A nanobody against a Ruminococcus DUF2726 protein

This site on a DUF2726 domain-containing protein from Ruminococcus poses a mixed chemical problem. A largely nonpolar helical face, a strand with backbone groups available for pairing, and a patch of both positive and negative charge all lie within one nanobody's reach.

Target: MNNTYNPLPQYKQMQYINTYGFYPYKERKLLTNNEYRFYYNLVQLADKYNLSVQVKMRLADIIEVDKCKITNQEYMSYFGKIKSKHIDFVLTHKYTMQMIAAIELDDKSHEKQKRIERDAFVNNALTAAGIDFIRSYNFNINSLEPILIYILRKKNIIK

Starting nanobody: EVQLVESGGGLVQAGGFLRLSCELRGSPVTKYFIAWFRQAPGKEREFVAGMDRDGNPLEFVKGRFTISRDNAKSTVYLQMSSLKPEDTAIYFCARFVLTIITLDDDYYDYWGRGTQVTVSS

Here is the predicted structure of the unmutated complex.
């Protein structure tokens, strides 16, 4: 079967119909159960250092194309590479909203080379923008605090 | 060609000291995140310490292991103190070219052959 739906009969879809058309949309959960458990622990860690946790942030809200280095035609190509990408979590300073770190949750079930190749664009884009970026796998919060301390010291936020 | 050469391992009594060296041949140490990993028998490799391009340390064995470097010698050091039998492992030096901070050994592209550290009780 290709990408076709077997839509419900029109009379069974009344909740999606109004005077302007058909709107077949329903709520989805923002985080999976595993993501929520990681988030819960991440918030507690972040609070310890006066940081806030942002979830599911668009990459294009974190970095931007440097317009001074490219043409208008090139701009749309580079913007297209980031416009549909998201970062799982972002840490910001609680009071200034300074960007502290981006965090992705990885799953080691993928082949090593395919995982690295898939992730290469985001890794290189964040590196070029000078954003500290943490890849955490298996939802392991315990190893995250030393990394966070390292980032905060590097940024002269803590001693 | 890039080469990482570890040295300084050996047998030491508990409470003792060792200094491991990792010489990066073929490129300046200041261009990479250089990390020490260790692998005990029957266990997965685990991150021990690393140093970024600007010389900022990331250290997981609090109060006992210190990372430093000598840019002129293109060498990174792991100073190990108050050694315990559970520190017994093969210690590997590895490098990573991006500024991404990761403990995932899959991201490190060049590895030394390792140096054995054995801590007797």
């Amino acid at each position: 079967m290709n990408n076709t739906y077997n839509p419900l009969p029109q009379y069974k879809q009344m909740q999606y119909i109004n005077t302007y058309g058909f709107y077949p949309y329903k709520e989805r959960k923002l985080l999976t159960n595993n993501e929520y458990r990681f988030y819960y622990n991440l918030v507690q860690l972040a609070d310890k250092y006066n940081l806030s946790v942002q979830v599911k942030m668009r990459l294009a809200d974190i970095i931007e194309v440097d317009k001074c280095k490219i043409t208008n035609q090139e701009y749309m190509s580079y913007f297209g590479k980031i416009k549909s990408k998201h970062i799982d979590f972002v840490l910001t300073h609680k009071y200034t909203m300074q960007m502290i770190a981006a965090i992705e949750l990885d799953d080691k079930s993928h082949e090593k080379q395919k995982r690295i190749e898939r992730d290469a664009f985001v890794n290189n884009a964040l590196t070029a923008a000078g954003i500290d970026f943490i890849r955490s796998y298996n939802f392991n919060i315990n190893s995250l605090e030393p990394i966070l301390i390292y980032i905060l010291r590097k940024k002269n936020i803590i001693k | 060609e890039v080469q990482l050469v570890e040295s300084g391992g050996g047998l030491v009594q508990a409470g003792g000291f060792l200094r491991l060296s990792c010489e990066l041949r073929g490129s300046p140490v200041t261009k990479y995140f250089i990390a020490w990993f260790r692998q005990a028998p029957g266990k997965e490799r685990e991150f021990v310490a690393g140093m970024d391009r600007d010389g900022n340390p990331l250290e997981f064995v609090k109060g006992r292991f210190t990372i430093s470097r000598d840019n002129a010698k293109s060498t990174v050091y792991l100073q190990m103190s108050s050694l315990k039998p559970e520190d017994t492992a093969i210690y590997f030096c590895a490098r990573f070219v991006l500024t991404i901070i990761t403990l995932d050994d899959d991201y490190y592209d060049y590895w030394g052959r390792g140096t054995q550290v054995t801590v007797s009780s």

Numbering is sequential along each chain and follows no antibody scheme. Every structure and outcome here is computed, and none is measured.

At the start, the binder's CDR2 and framework F60 lie against the target's helical face, from S143 to K154. In CDR3, binder I101 pairs its backbone with target F133, while binder D104, D105 and D106 form salt bridges in the charged patch. The target also has a D106.

1. L103I likely makes the nanobody a tighter binder than the starting design. This CDR3 leucine rests on target I147, whereas isoleucine only grazes it and its surroundings. Binder T102 gains a hydrogen bond to the target's R135 backbone, and binder D104 gains one to target S136 while losing its salt bridges. Beta branching may favor an extended loop along the target strand. This candidate becomes the running best.

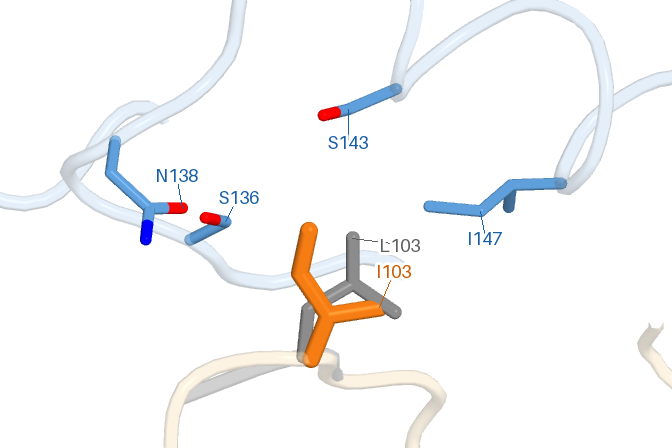
L103I, with the old side chain in gray, the new in orange, and target S136, N138, S143 and I147 in blue. Here and below, any dashes link polar atoms that lie close in one sampled model; the text follows the consensus of the predictions, so the two can differ.

2. For N56E/D104Q/D106Y, the predicted effect on binding is unfavorable. In CDR2, E56 keeps the contacts with target Y150 and K154. In CDR3, Q104 loses the hydrogen bonds to target S136 and Y137, and Y106 gives up salt bridges to target K112 and R115. Removing acids beside basic residues is a plausible cost, though the mutations cannot be separated.

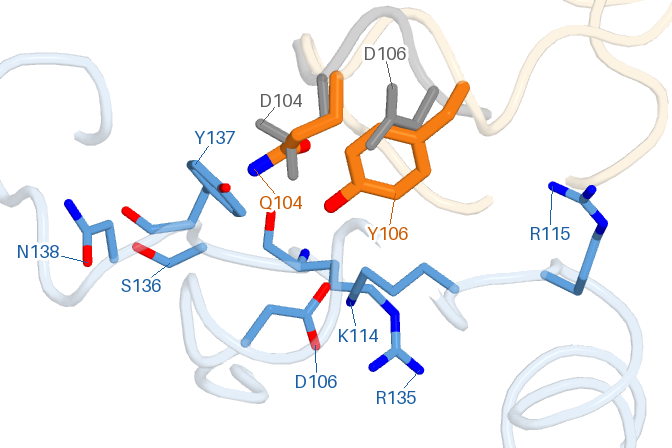
D106Y and D104Q, with target D106, R115, S136 and Y137.

3. In the L58W/D104F/Y107H variant, the binder's modelled hold on the target is far weaker. Beforehand, binder L58 covers target P146, I147 and Y150, binder D104 hydrogen-bonds to target S136 and Y137, and binder Y107 to target D106. The candidate cannot be placed reliably, so there are no new contacts to explain the loss.

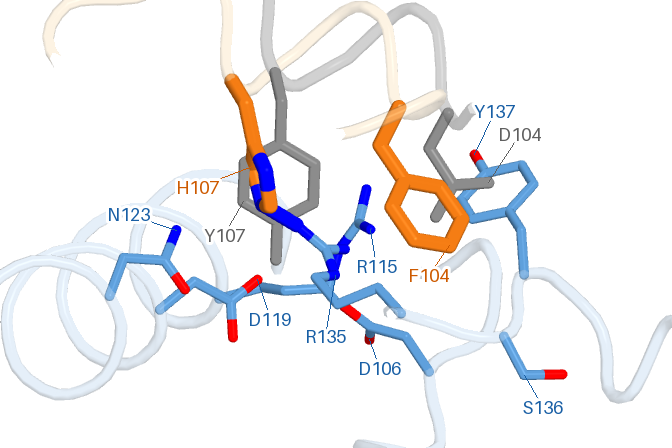
D104F and Y107H, with target D106, R115, D119, S136 and Y137.

4. Bearing P57Y/F96K/I100L, the nanobody is predicted to bind more strongly. In CDR2, a proline that only brushes target Y150 gives way to a tyrosine that hydrogen-bonds to target R153. In CDR3, L100 stays against target N123 and F133, trades R135 for D119, and adds a backbone hydrogen bond to N123. Binder L98 and T99 also gain contacts, while position 96 has no steady partner before or after. The loop seems better seated, though no single mutation can take the credit. All three carry forward with L103I.

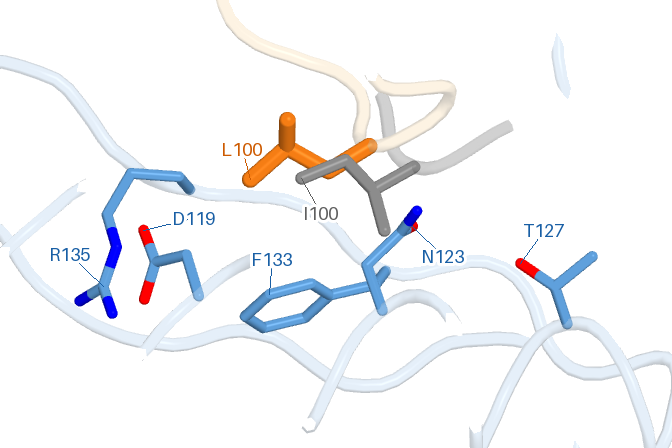
I100L, with target D119, N123, T127, F133 and R135.

5. I101Y is expected to weaken binding greatly. This CDR3 isoleucine nestles among target D132, I134, I147, Y150 and I151. Tyrosine keeps the backbone pairing with target F133 and R135 and adds a hydrogen bond to K154, but loses I134; binder Y57 and F60 also lose contacts. The mostly nonpolar pocket probably suits a compact aliphatic group better than a long phenol.

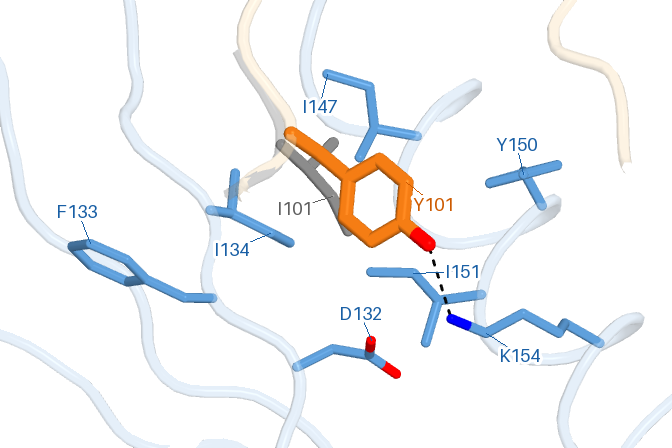
I101Y, with target I134, I147, Y150, I151 and K154.

6. The Y57M/L100Y/D106Y variant shows poorer predicted binding. Methionine drops the hydrogen bond to target R153, while binder Y100 retains target N123 and F133. Binder Y106 still touches target K112 but cannot replace the salt bridges to K108 and R115. Lost charge is again a suspect, though it is not isolated.

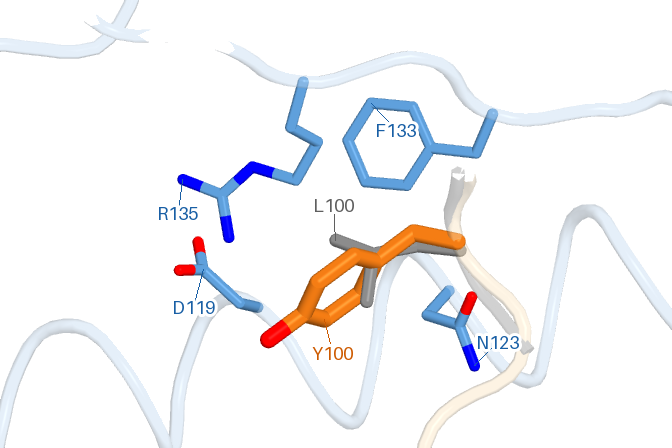
L100Y, with target D119, N123, F133 and R135.

7. T99H/T102E/D104P likely makes a far looser binder than the running best. The two CDR3 threonines hydrogen-bond to target N123 and the R135 backbone, respectively, and neither replacement finds a steady partner. Proline stays on target Y137 but forfeits the salt bridge to K108. Together, the mutations appear to strip away polar contacts that position the loop.

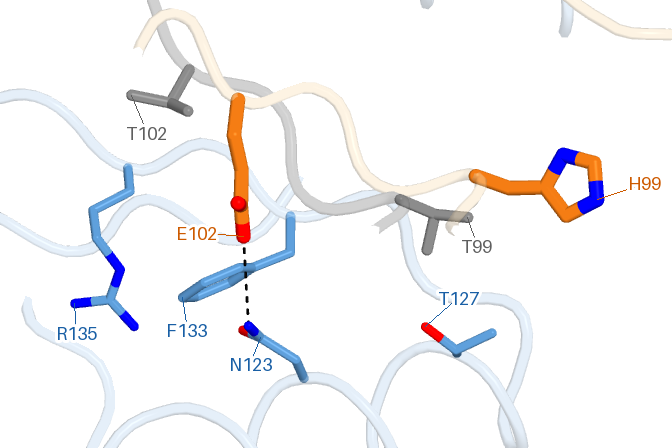
T99H and T102E, with target N123, T127, F133 and R135.

8. For Y107P, the computed effect is strongly unfavorable. This CDR3 tyrosine lies against target I116, D119 and R135 and hydrogen-bonds to D119, whereas proline makes no lasting contact. Binder L98, T99 and L100 lose contacts too, so the missing ring, proline's backbone constraint, or both may unsettle the wider loop.

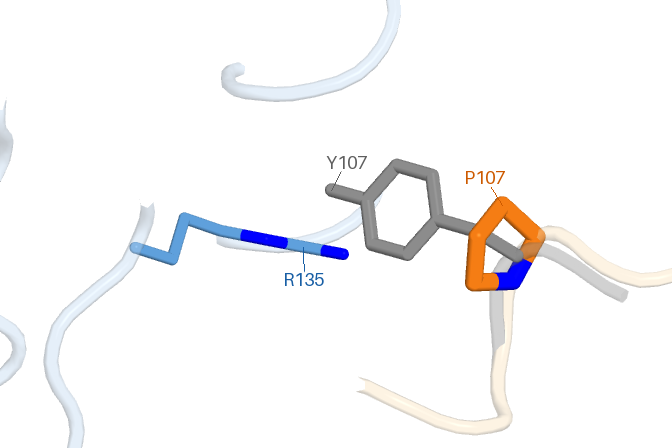
Y107P, with target R135 and the old binder laid onto the new pose.

9. In the T102I/D106N/Y107S variant, the predicted hold is far weaker. Isoleucine lacks threonine's hydroxyl and loses the bond to the target's R135 backbone. Asparagine cannot keep the salt bridges to target K108 and R115, and serine retains none of the tyrosine's contacts. The nanobody shifts on the target, plausibly because several CDR3 anchors go at once.

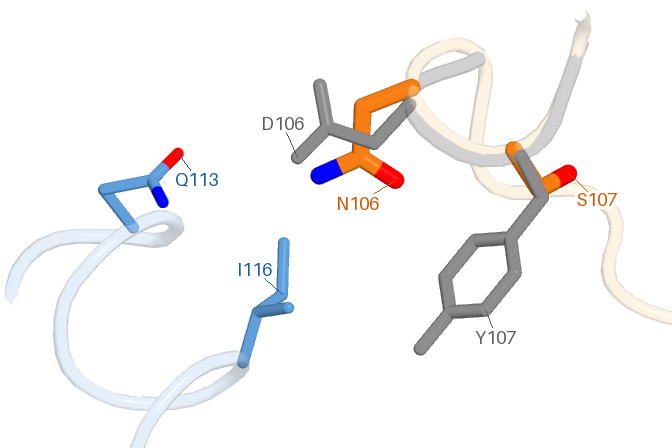
Y107S and D106N, with target Q113 and I116 and the old binder laid onto the new pose.

10. Bearing L58F, the nanobody is predicted to bind with about the same strength. Phenylalanine covers target P146, I147 and Y150 just as leucine does, suggesting that this face accepts either hydrophobe. Elsewhere, binder D104 gains a salt bridge to target R115, while binder Y57 loses target R153 and binder F60 loses target I147. The running best keeps leucine.

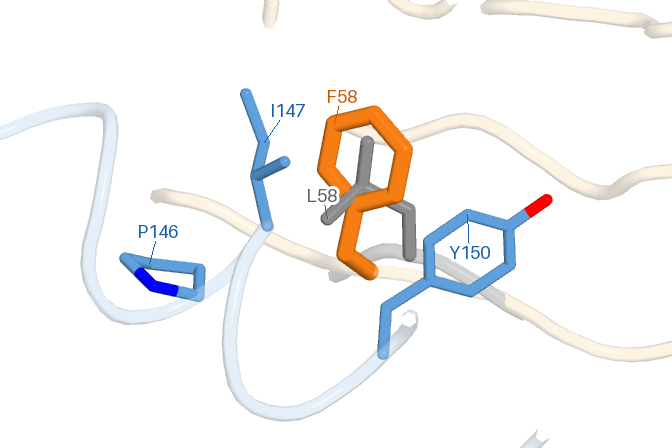
L58F, with target P146, I147 and Y150.

11. F33W/I101V/Y107A sharply weakens modelled binding. In CDR1, tryptophan turns a glancing contact with target Y150 into a fuller one. Valine, however, keeps only target Y150 and I151 and loses the strand pairing, while alanine leaves the tyrosine's site around target D119 vacant. The two smaller CDR3 side chains probably cost more than the larger ring can repay.

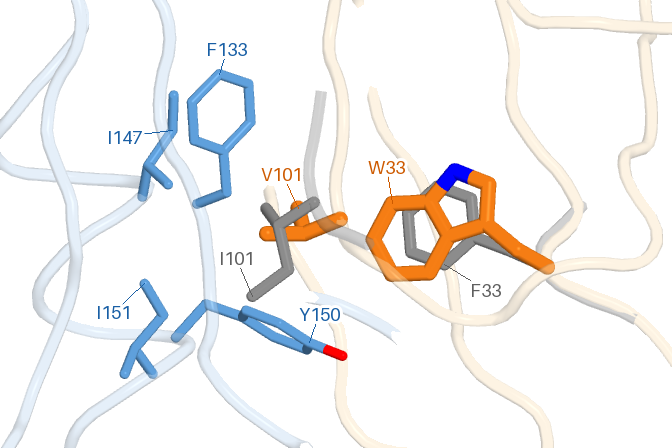
I101V and F33W, with target F133, I147, Y150 and I151 and the old binder laid onto the new pose.

12. The N56Q/L58K/I103L variant shows much poorer computed binding. In the running best, N56 and L58 lie on the helix around target Y150, and binder I103 rests on target Y137. No dependable complex emerges for this candidate. Lysine would bring charge to a nonpolar face, and I103L reverses an earlier gain, but their roles here remain inferences.

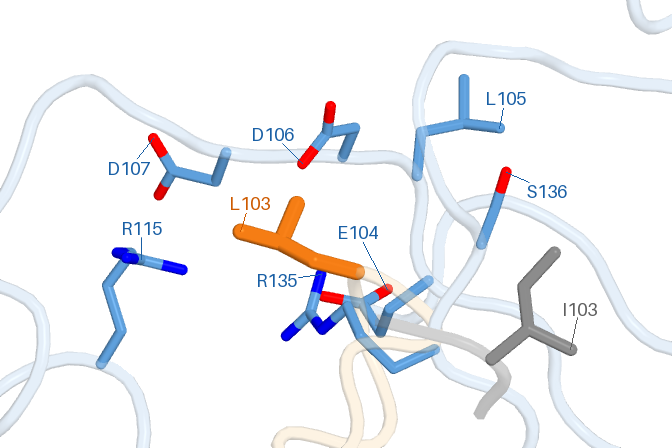
I103L, with target D106, R115, R135 and S136 and the variant laid onto the earlier design's pose.

13. T99R/I103T/D106W likely gives a much looser binder. Arginine exchanges the hydrogen bond to target N123 for contacts with T127, G130 and F133 and a salt bridge to D132, but approaches the positive target K154. Threonine loses target Y137, and tryptophan trades salt bridges for packing against target K112, Q113 and I116. The new contacts apparently fail to compensate for the old.

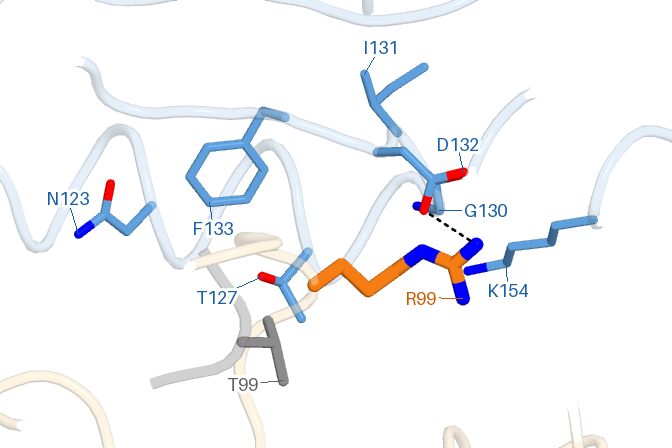
T99R, with target N123, T127, G130, D132, F133 and K154.

14. For F33S/L58E/Y107W, the predicted effect is strongly unfavorable. Binder F33 only skims target Y150, whereas binder L58 covers the nonpolar helical face and Y107 bonds to target D119. A carboxylate on that face and the loss of the tyrosine hydroxyl are both plausible costs, but the candidate's placement is too uncertain to tell.

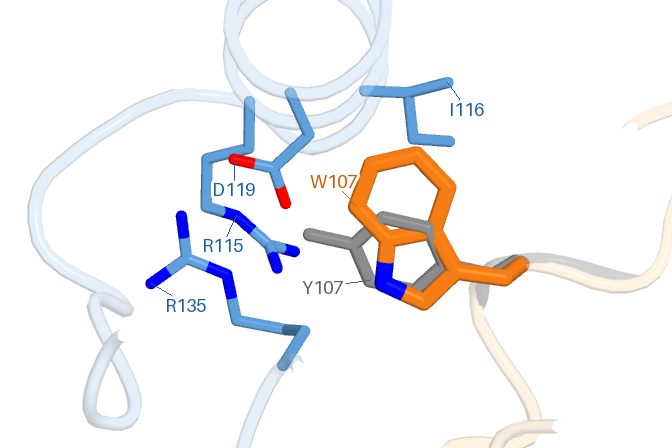
Y107W, with target R115, I116, D119 and R135 and the variant laid onto the earlier design's pose.

15. In the T99S variant, the modelled hold is essentially unchanged. Serine keeps the hydrogen bond to target N123 and adds one to T127, so a small hydroxyl side chain seems sufficient. Binder Y57 loses its bond to target R153, as it does with L58F, suggesting that this bond is dispensable. The running best keeps threonine.

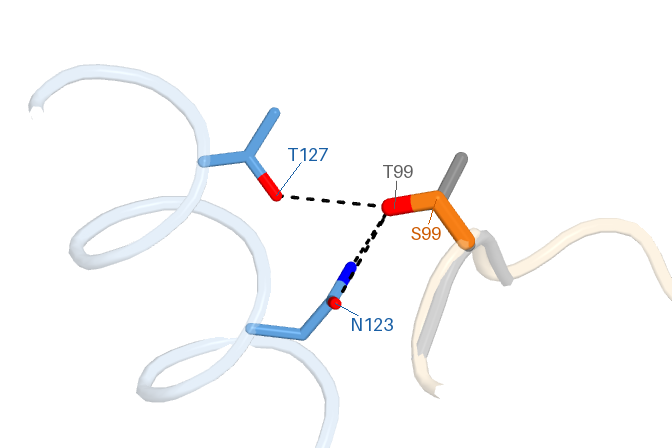
T99S, with target N123 and T127.

The best design overall is candidate 4, which carries P57Y/F96K/I100L/L103I. It is predicted to bind far better than the starting nanobody, and its interface is modelled with confidence.

Final nanobody: EVQLVESGGGLVQAGGFLRLSCELRGSPVTKYFIAWFRQAPGKEREFVAGMDRDGNYLEFVKGRFTISRDNAKSTVYLQMSSLKPEDTAIYFCARKVLTLITIDDDYYDYWGRGTQVTVSS

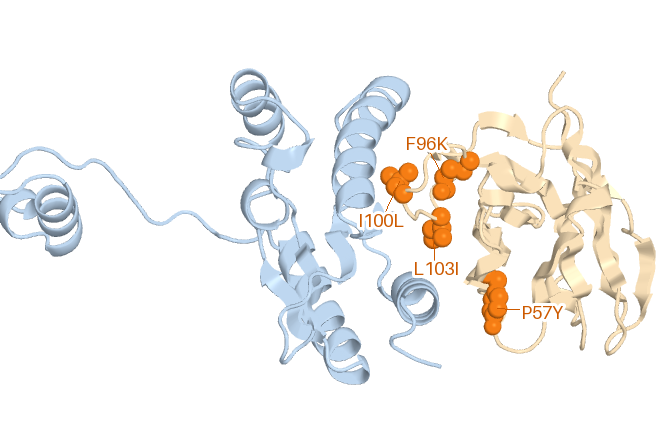
The final complex, with the target in pale blue, the binder in pale orange, and side chains that differ from the start as orange spheres.

The predictions favor a CDR3 that pairs with the target strand at F133 and R135. Single mutations give the clearest preferences on the binder: isoleucine over tyrosine in the pocket at 101, isoleucine over leucine at 103, and tyrosine over proline at 107. Threonine or serine serves at 99, facing target N123, and leucine or phenylalanine serves at 58, covering the helical face alongside binder F60.

Grouped mutations give less certain support to binder Y57 and L100, a hydroxyl at 102, and acids at 104 and 106 facing the target's basic residues. They also argue against charge or tryptophan at binder position 58, bulky residues at 99, and shrinking 101 or 107. An extra hydrogen bond or a larger ring is not expected to help when it costs the binder these contacts.